Side-chain swaps in a minibinder against a UspA domain-containing protein

The target is a UspA domain-containing protein.

Target sequence: MAGVSPGQEVPVVLSVLGRPPTGRPPGVLAACDGSDGSLWALDRAMTEAELFGLPLYVLAVVNPAPAGYPPGMAELVQESVETLVESMADGLRRAVATVLRQRVRPYAGEMSLHVVLGNVIEVLLEASTRQHTLVVGTRGNGGFARLLLGSVSSAAVHHAACPVLVVPAPAEG

Starting binder sequence: DSEWSRILDRLYAARRRRLDENPGADRYNIEVPVEFPDVLYLYNFSGHSRERVEAYIASVEAAAARRGVELSDDR

This is the structural model for those sequences.
Amino acid sequence: MAGVSPGQEVPVVLSVLGRPPTGRPPGVLAACDGSDGSLWALDRAMTEAELFGLPLYVLAVVNPAPAGYPPGMAELVQESVETLVESMADGLRRAVATVLRQRVRPYAGEMSLHVVLGNVIEVLLEASTRQHTLVVGTRGNGGFARLLLGSVSSAAVHHAACPVLVVPAPAEG
Amino acid sequence: DSEWSRILDRLYAARRRRLDENPGADRYNIEVPVEFPDVLYLYNFSGHSRERVEAYIASVEAAAARRGVELSDDR
Repeated sequence: MAGVSPGQEVPVVLSVLGRPPTGRPPGVLAACDGSDGSLWALDRAMTEAELFGLPLYVLAVVNPAPAGYPPGMAELVQESVETLVESMADGLRRAVATVLRQRVRPYAGEMSLHVVLGNVIEVLLEASTRQHTLVVGTRGNGGFARLLLGSVSSAAVHHAACPVLVVPAPAEG
Repeated sequence: DSEWSRILDRLYAARRRRLDENPGADRYNIEVPVEFPDVLYLYNFSGHSRERVEAYIASVEAAAARRGVELSDDR
């Protein structure tokens, strides 16, 4: 049995916190949604945390109330929100494991994983307030073509109170 | 190694140049494309205060000191 943090049971997966990181101490905040682009952002965030000797906070946000469901279906969607949160937490653990497995240099710094309910942009901007650097990809699921930013990375660049590192995915190859 | 030195040097030089070129500005917009890896640093479009930019410079200087890297300030 191996753990990421003392006092937590983590056989082969990392523990995930349900609250946003506070930035105390300030660290590198990485937004991750499990897409291929977010894996590159996560890998770079690990490098940034190593570079500056800072903790790494990995954040995924789950929107509990997606628009477009008919009346009566809201109760069913609400009952599944806890399942969706657990699914995102497992996805986040898998993303981190994937990046750690593929890195040439092992990551030895502090890391905590966070899955938080709320509006993605609002949660991300608030969580970044006290951070050293916010790391985002160029696009998530449903990102726009070209090299333009997706909605999350565009909001980060326009509004975040800390420096923003935007990580493009490598060219197809 | 030399990758860290190049990254730290680019982060440092870009910010020092902007502060020196525009010492009275309220806000600084700084973009630093880093070739290792191919990423783009973007600050928000309203820019950052001088104090925020100087704090970042201090963090770069601290990282360089920990790694024994000498930062270049010539441009």

All structures and binding outcomes described here are computed predictions, and none has been measured.

1. Changing serine 46 to arginine, in the binder's second strand, leaves predicted binding about the same. Ser46 only grazes the target's His158, whereas the longer arginine lies against both Val157 and His158. Meanwhile, binder Leu42 loses its packing with target Val166, and binder His48 with target Pro163, so gains and losses may cancel. The starting design remains the template, the best design so far and the basis for the next variant.

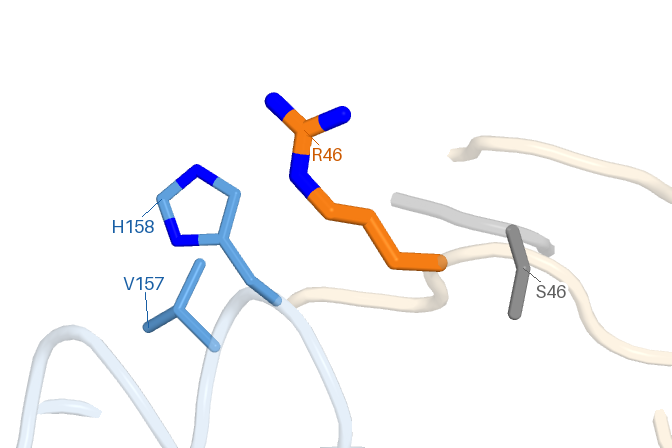
Serine 46 to arginine near target Val157 and His158, with the old binder laid onto the new pose, the old side chain gray, the new one orange and target residues blue. These views use one predicted model apiece and draw its polar contacts as dashes; the text follows the consensus of the predictions, so the two can differ.

2. Swapping histidine 48 to methionine, further along that strand, is predicted to improve binding. His48 rests against the target's Cys162 and Pro163, and methionine keeps both while also reaching Ala161. A flexible, nonpolar side chain plausibly suits this hydrophobic loop better than a polar ring does. Nearby, binder Arg52 gives up a hydrogen bond to the target backbone at Ala161 and gains one at His132. Met48 enters the template.

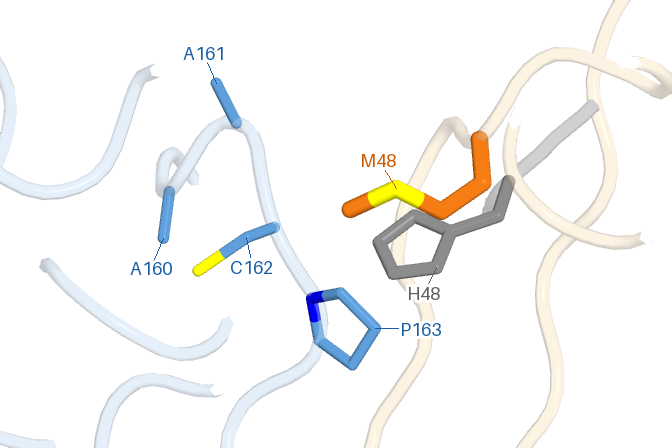
Histidine 48 to methionine, with target Ala160, Ala161, Cys162 and Pro163.

3. The variant taking arginine 75 to glutamine is far inferior by the score. Arg75, the binder's last residue, has no consistent contact with the target, and the glutamine variant cannot be placed on the target with confidence. The contacts do not explain the drop, and the template keeps its arginine.

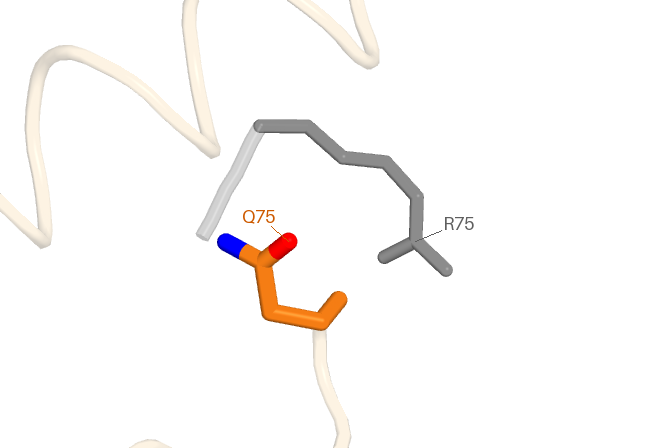
Arginine 75 to glutamine, with the variant laid onto the earlier pose and no target residue near enough to draw.

4. Together, asparagine 44 to proline and serine 46 to arginine are predicted to impair binding severely. In the template, binder Asn44 pairs backbone to backbone with target Val164 and also hydrogen-bonds to the target backbone at Val157. In the variant the binder shifts, and neither new residue holds a lasting contact. Binder Leu42 loses its backbone pairing with target Val166, and binder Tyr41 leaves target Arg44 and Val167, although binder Arg52 regains its bond to target Ala161. Since Arg46 alone was neutral earlier, suspicion falls on proline, which lacks a backbone NH and fits poorly in paired strands. Neither swap is kept.

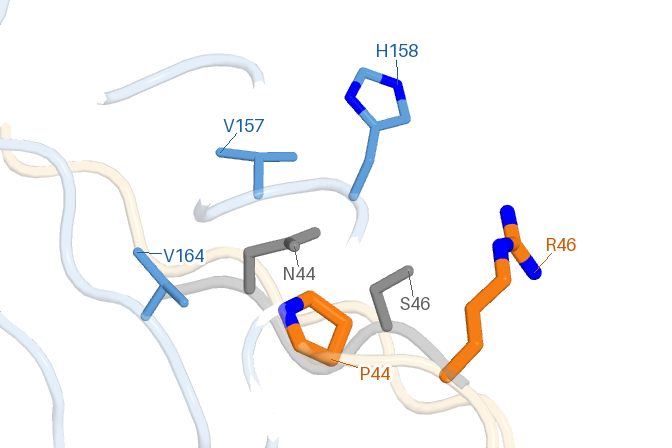
Asparagine 44 to proline and serine 46 to arginine, with target Val157, His158 and Val164.

5. A variant combining arginine 15 to leucine with arginine 67 to tyrosine is predicted to improve binding greatly. Position 15, in the binder's first helix, makes no regular target contact with either side chain. In the second helix, Tyr67 does what Arg67 did, hydrogen-bonding to the target backbone at Glu50 and leaning on target Leu51. Binder Arg52 loses its bond to the backbone of target His132. These contacts do not account for the gain. An aromatic ring may suit Leu51, or the swaps may steady the binder's fold, but neither can be credited alone. Both join the template.

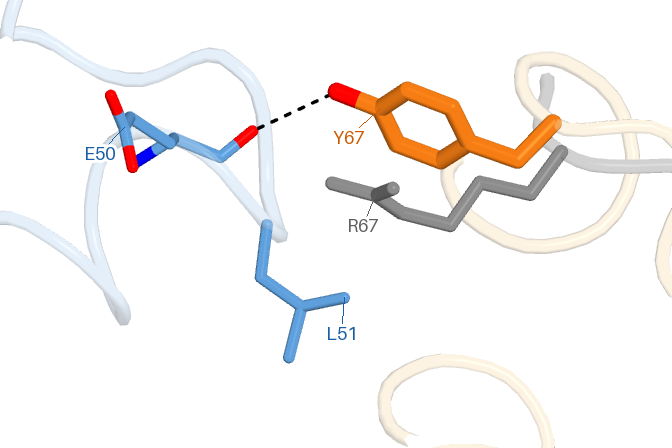
Arginine 67 to tyrosine, with target Glu50 and Leu51.

6. Lengthening valine 39 to leucine makes little difference to the score. This second-strand residue sits against target Pro168, and leucine extends to Pro170 as well. Binder Tyr41 gains contact with target Leu165, while binder Ile7 parts from target Leu51. Extra nonpolar reach at this end of the strand seems to offer little, and Val39 stays.

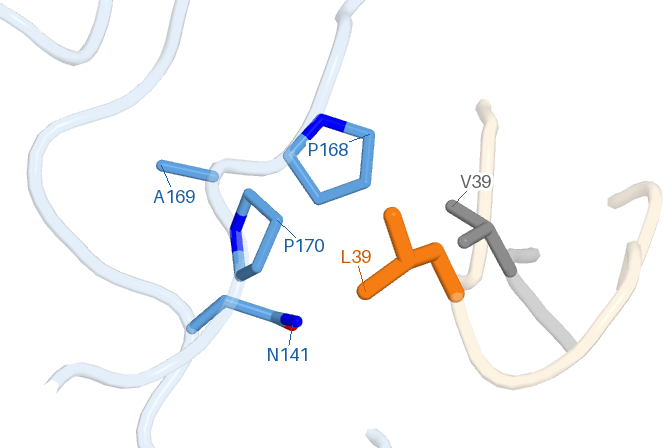
Valine 39 to leucine, with target Asn141, Pro168, Ala169 and Pro170.

7. With leucine 42 to lysine and arginine 52 to methionine, predicted binding is essentially unchanged. Lys42 preserves the backbone hydrogen bond with target Val166, which may be why so different a side chain is tolerated. In the second helix, Met52 merely brushes target Ala161, whose backbone the arginine had bonded. A hydrogen bond from binder Asn44 also moves along the target backbone from Val157 to Val164. The template stands.

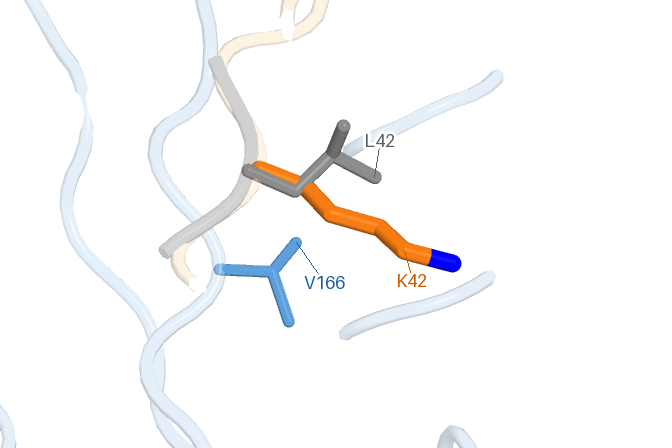
Leucine 42 to lysine, with target Val166.

8. Pairing phenylalanine 45 to leucine with tyrosine 56 to asparagine gives a variant that is inferior by the score. On the binder's strand, Leu45 still meets target Pro163, as phenylalanine did. On the second helix, Tyr56 had covered target His132 and Pro163, but the short, polar asparagine scarcely reaches the proline. Aromatic faces pack well against proline rings, so losing the tyrosine is a plausible cause, though the smaller residue at 45 may share the blame. Both swaps are dropped.

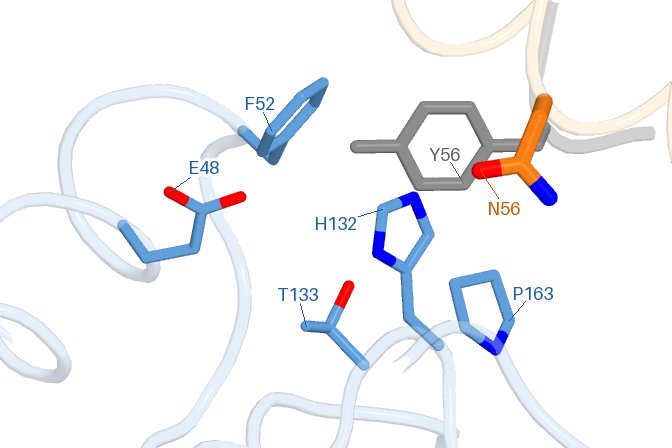
Tyrosine 56 to asparagine, with target Glu48, Phe52, His132, Thr133 and Pro163.

9. Serine 46 to leucine, made alongside arginine 66 to asparagine, scores about level with the template. Leu46 settles against target Val157, where serine only skimmed Val157, His158 and Ala160. Asn66, in the second helix, lacks arginine's reach and forfeits its hydrogen bonds to the target backbone at Leu51 and Phe52. Binder Asn44 redirects a hydrogen bond from target Val157 to Val164, and binder Ile7 loses target Leu51. Either these changes offset one another or none matters much. Neither swap is retained.

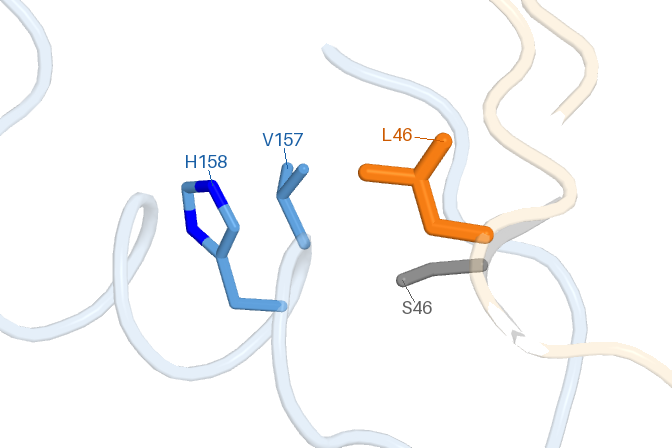
Serine 46 to leucine, with target Val157 and His158.

10. Changing tyrosine 41 to phenylalanine and tyrosine 43 to isoleucine is predicted to impair binding. Both lie in the binder's second strand. Phe41 keeps the packing with target Arg44 and Val167 and adds Leu165 and Pro168. Ile43 retains target Leu165, but loses the tyrosine's hydrogen bonds to Arg44 and Glu48 on the target helix, along with its packing against Glu48. Binder Ile7 also slips off target Leu51. The added nonpolar contact probably cannot replace a hydroxyl that serves charged neighbours, although the swaps are not tested separately. Both tyrosines stay.

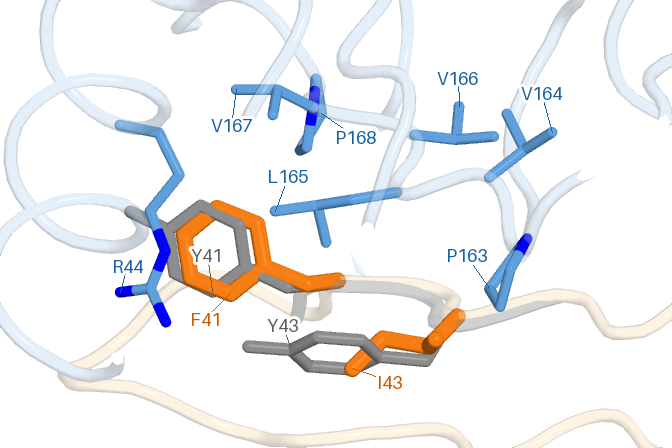
Tyrosine 41 to phenylalanine and tyrosine 43 to isoleucine, with target Arg44 and Pro163 through Pro168.

11. The swap of asparagine 44 to phenylalanine is neutral by the score. The ring cannot make asparagine's hydrogen bond to the backbone of target Val157, but it lies against Val157 and Val166, and the main-chain pairing with target Val164 survives. Binder Leu40 also picks up target Phe144. Nonpolar packing appears to be an acceptable substitute for the side-chain bond here, without being an advantage. The template keeps Asn44.

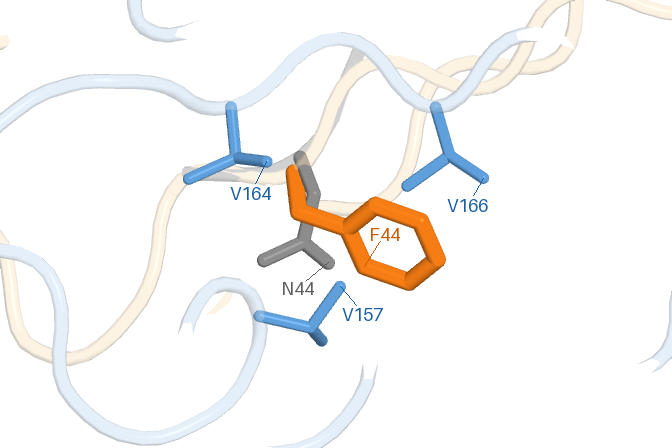
Asparagine 44 to phenylalanine, with target Val157, Val164 and Val166.

12. Predicted binding holds steady on changing alanine 63 to serine. Either small residue fits between the binder's second helix and target Phe52. Serine adds a hydrogen bond to the backbone of target Leu51, while binder Ile7 loses touch with that leucine. A new hydrogen bond often does little more than repay the cost of displacing water, which may be the case here. Ala63 remains.

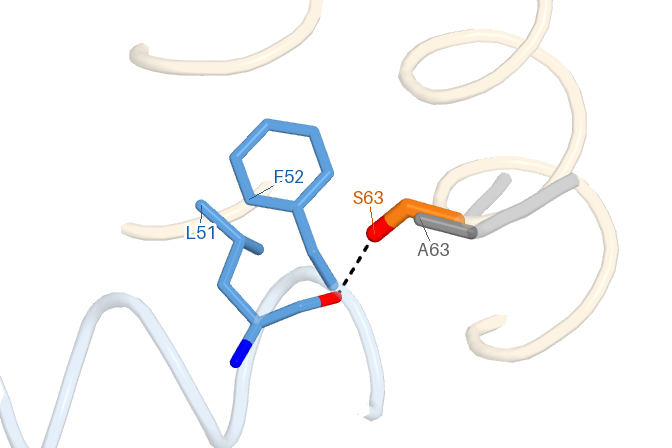
Alanine 63 to serine, with target Leu51 and Phe52.

13. A variant with valine 39 to leucine and arginine 52 to tryptophan is comparable to the template by the score. Leu39 again spans target Pro168 and Pro170. Trp52 surrenders the hydrogen bond to the backbone of target Ala161 and, for all its size, makes only glancing contact with Ala161 and Pro163. As with methionine at this position, the result suggests that the arginine's bond is dispensable. Neither swap is carried forward.

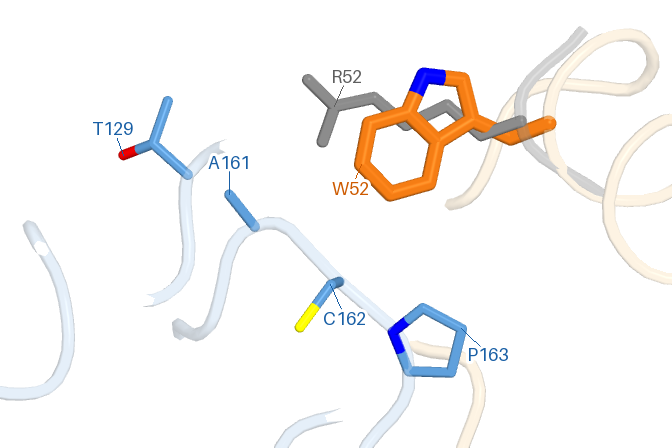
Arginine 52 to tryptophan, with target Thr129, Ala161, Cys162 and Pro163.

14. Trimming asparagine 44 to alanine and arginine 66 to alanine has no clear effect on predicted binding. Ala44 still touches target Val157 and pairs with the backbone of Val164, whereas Ala66 loses the bonds to the target backbone at Leu51 and Phe52. Binder Trp4 trades target Glu50 for Thr47, binder Tyr41 gains target Leu165, and binder Ser46 bonds to the backbone of target His158. Neither trimmed side chain seems essential, though these adjustments may compensate. The template is unchanged.

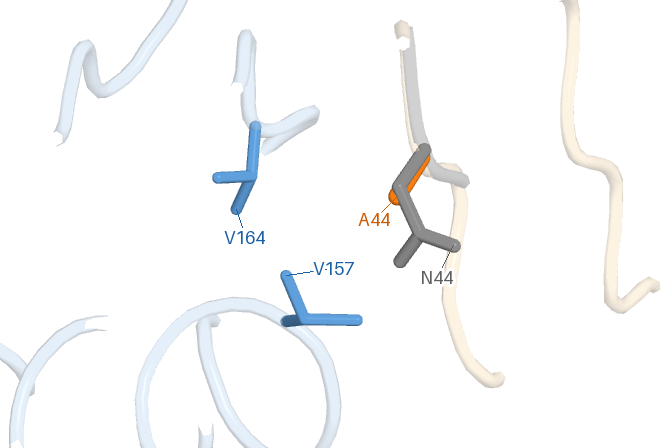
Asparagine 44 to alanine, with target Val157 and Val164.

15. Tyrosine 41 to glutamate, combined with arginine 66 to lysine, leaves the score roughly where it was. Glu41 stays against target Arg44 and forms a salt bridge with it, but gives up the ring's contact with target Val167. Lys66 only skirts target Gly53 and does not reproduce arginine's backbone bonds, while binder Trp4 gains target Thr47. Charge pairing may make up for aromatic packing at position 41. This tolerance also points, indirectly, to Tyr43 as the costlier loss in variant 10. Neither swap is adopted.

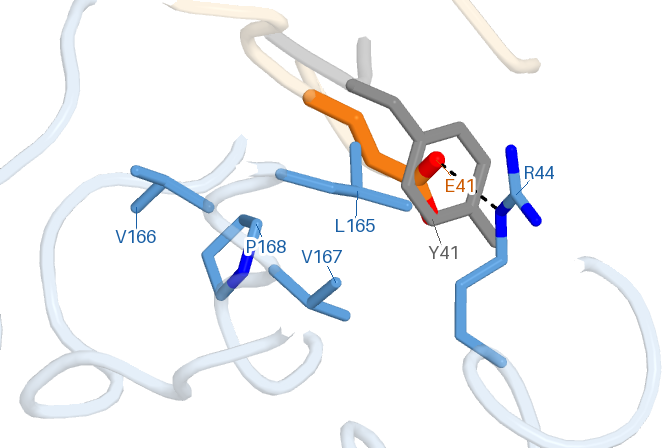
Tyrosine 41 to glutamate, with target Arg44, Leu165, Val166, Val167 and Pro168.

16. On its own, asparagine 44 to proline is predicted to impair binding sharply. Proline nestles against target Val157, Val164 and Val166 and even keeps a backbone hydrogen bond with Val164. The bond to the backbone of Val157 goes, as does the contact of binder Ile7 with target Leu51, but other variants lose these without penalty, so the contacts do not explain the result. Because alanine and phenylalanine are both tolerated, the likely cause is proline's constrained backbone and missing NH, which could strain the strand. Asn44 is retained.

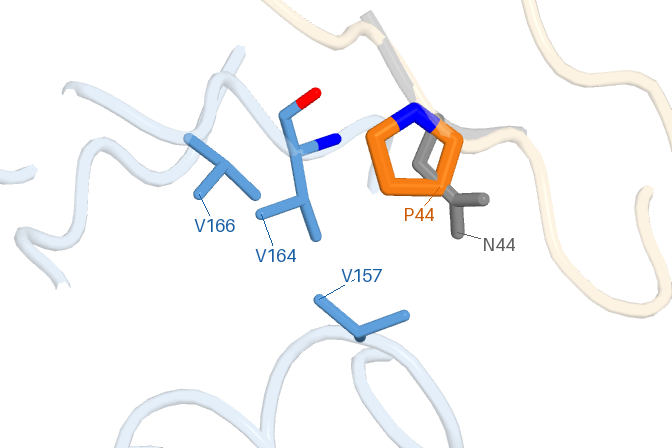
Asparagine 44 to proline, with target Val157, Val164 and Val166.

17. Swapping methionine 48 to leucine and valine 60 to isoleucine yields no appreciable change in predicted binding. Leu48 covers target Cys162 and Pro163, as methionine does in the template, and adds Ala161. On the second helix, Ile60 meets target Phe52 just as valine did. Binder Tyr41 and Leu42 gain packing with target Leu165 and Val166 respectively, while binder Ile7 loses target Leu51. Both positions appear to accept a similar hydrophobic side chain, and the template stays as it is.

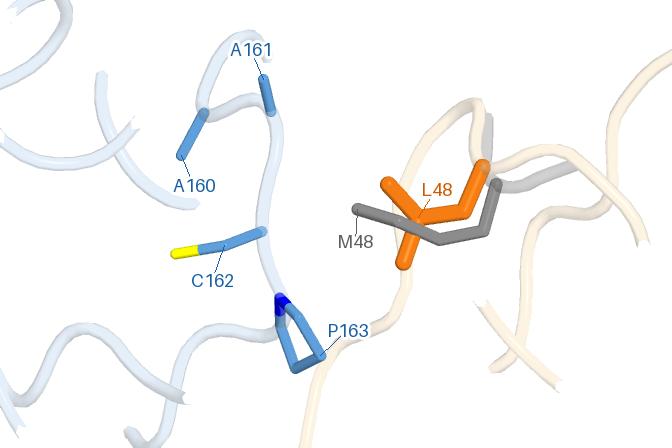
Methionine 48 to leucine, with target Ala160, Ala161, Cys162 and Pro163.

The best design overall is variant 5, which carries histidine 48 to methionine, arginine 15 to leucine and arginine 67 to tyrosine. It is far superior to the starting design by the score, and its interface is predicted with confidence.

Final binder sequence: DSEWSRILDRLYAALRRRLDENPGADRYNIEVPVEFPDVLYLYNFSGMSRERVEAYIASVEAAAARYGVELSDDR

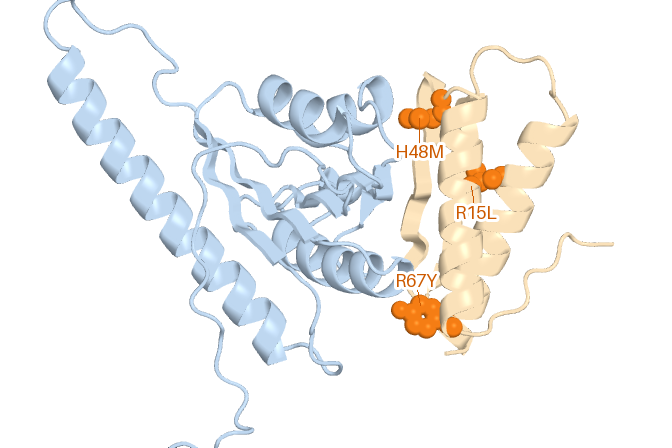
The whole final complex, with the target pale blue, the binder pale orange and the side chains that differ from the start shown as orange spheres.

Against this target, the predictions favor a binder strand that pairs with the target's own, joining binder positions 42 and 44 to the backbone of target Val166 and Val164. The side chains at those positions can vary, provided position 44 is not proline. Beside them, the favored design has Tyr43 hydrogen-bonding to target Arg44 and Glu48, while binder position 41 can meet that arginine with either a ring or a negative charge.

Around target Cys162 and Pro163, the predictions favor nonpolar cover: methionine or leucine at binder position 48 in preference to histidine, together with the aromatic pair Phe45 and Tyr56. Target Leu51 and Phe52 are enclosed by the binder's helices through Trp4, Leu8, Val60, a small residue at 63 and Tyr67. The last of these is best kept with Leu15, since their benefit is seen only jointly.

The changes to avoid are proline at binder position 44, the paired replacement of aromatics at 41 and 43 or at 45 and 56 in which one ring is lost, and, for reasons the contacts leave open, glutamine in place of Arg75. Larger side chains at 39 and 46 bring no predicted gain, and the hydrogen bonds from binder Arg52 and Arg66 appear optional.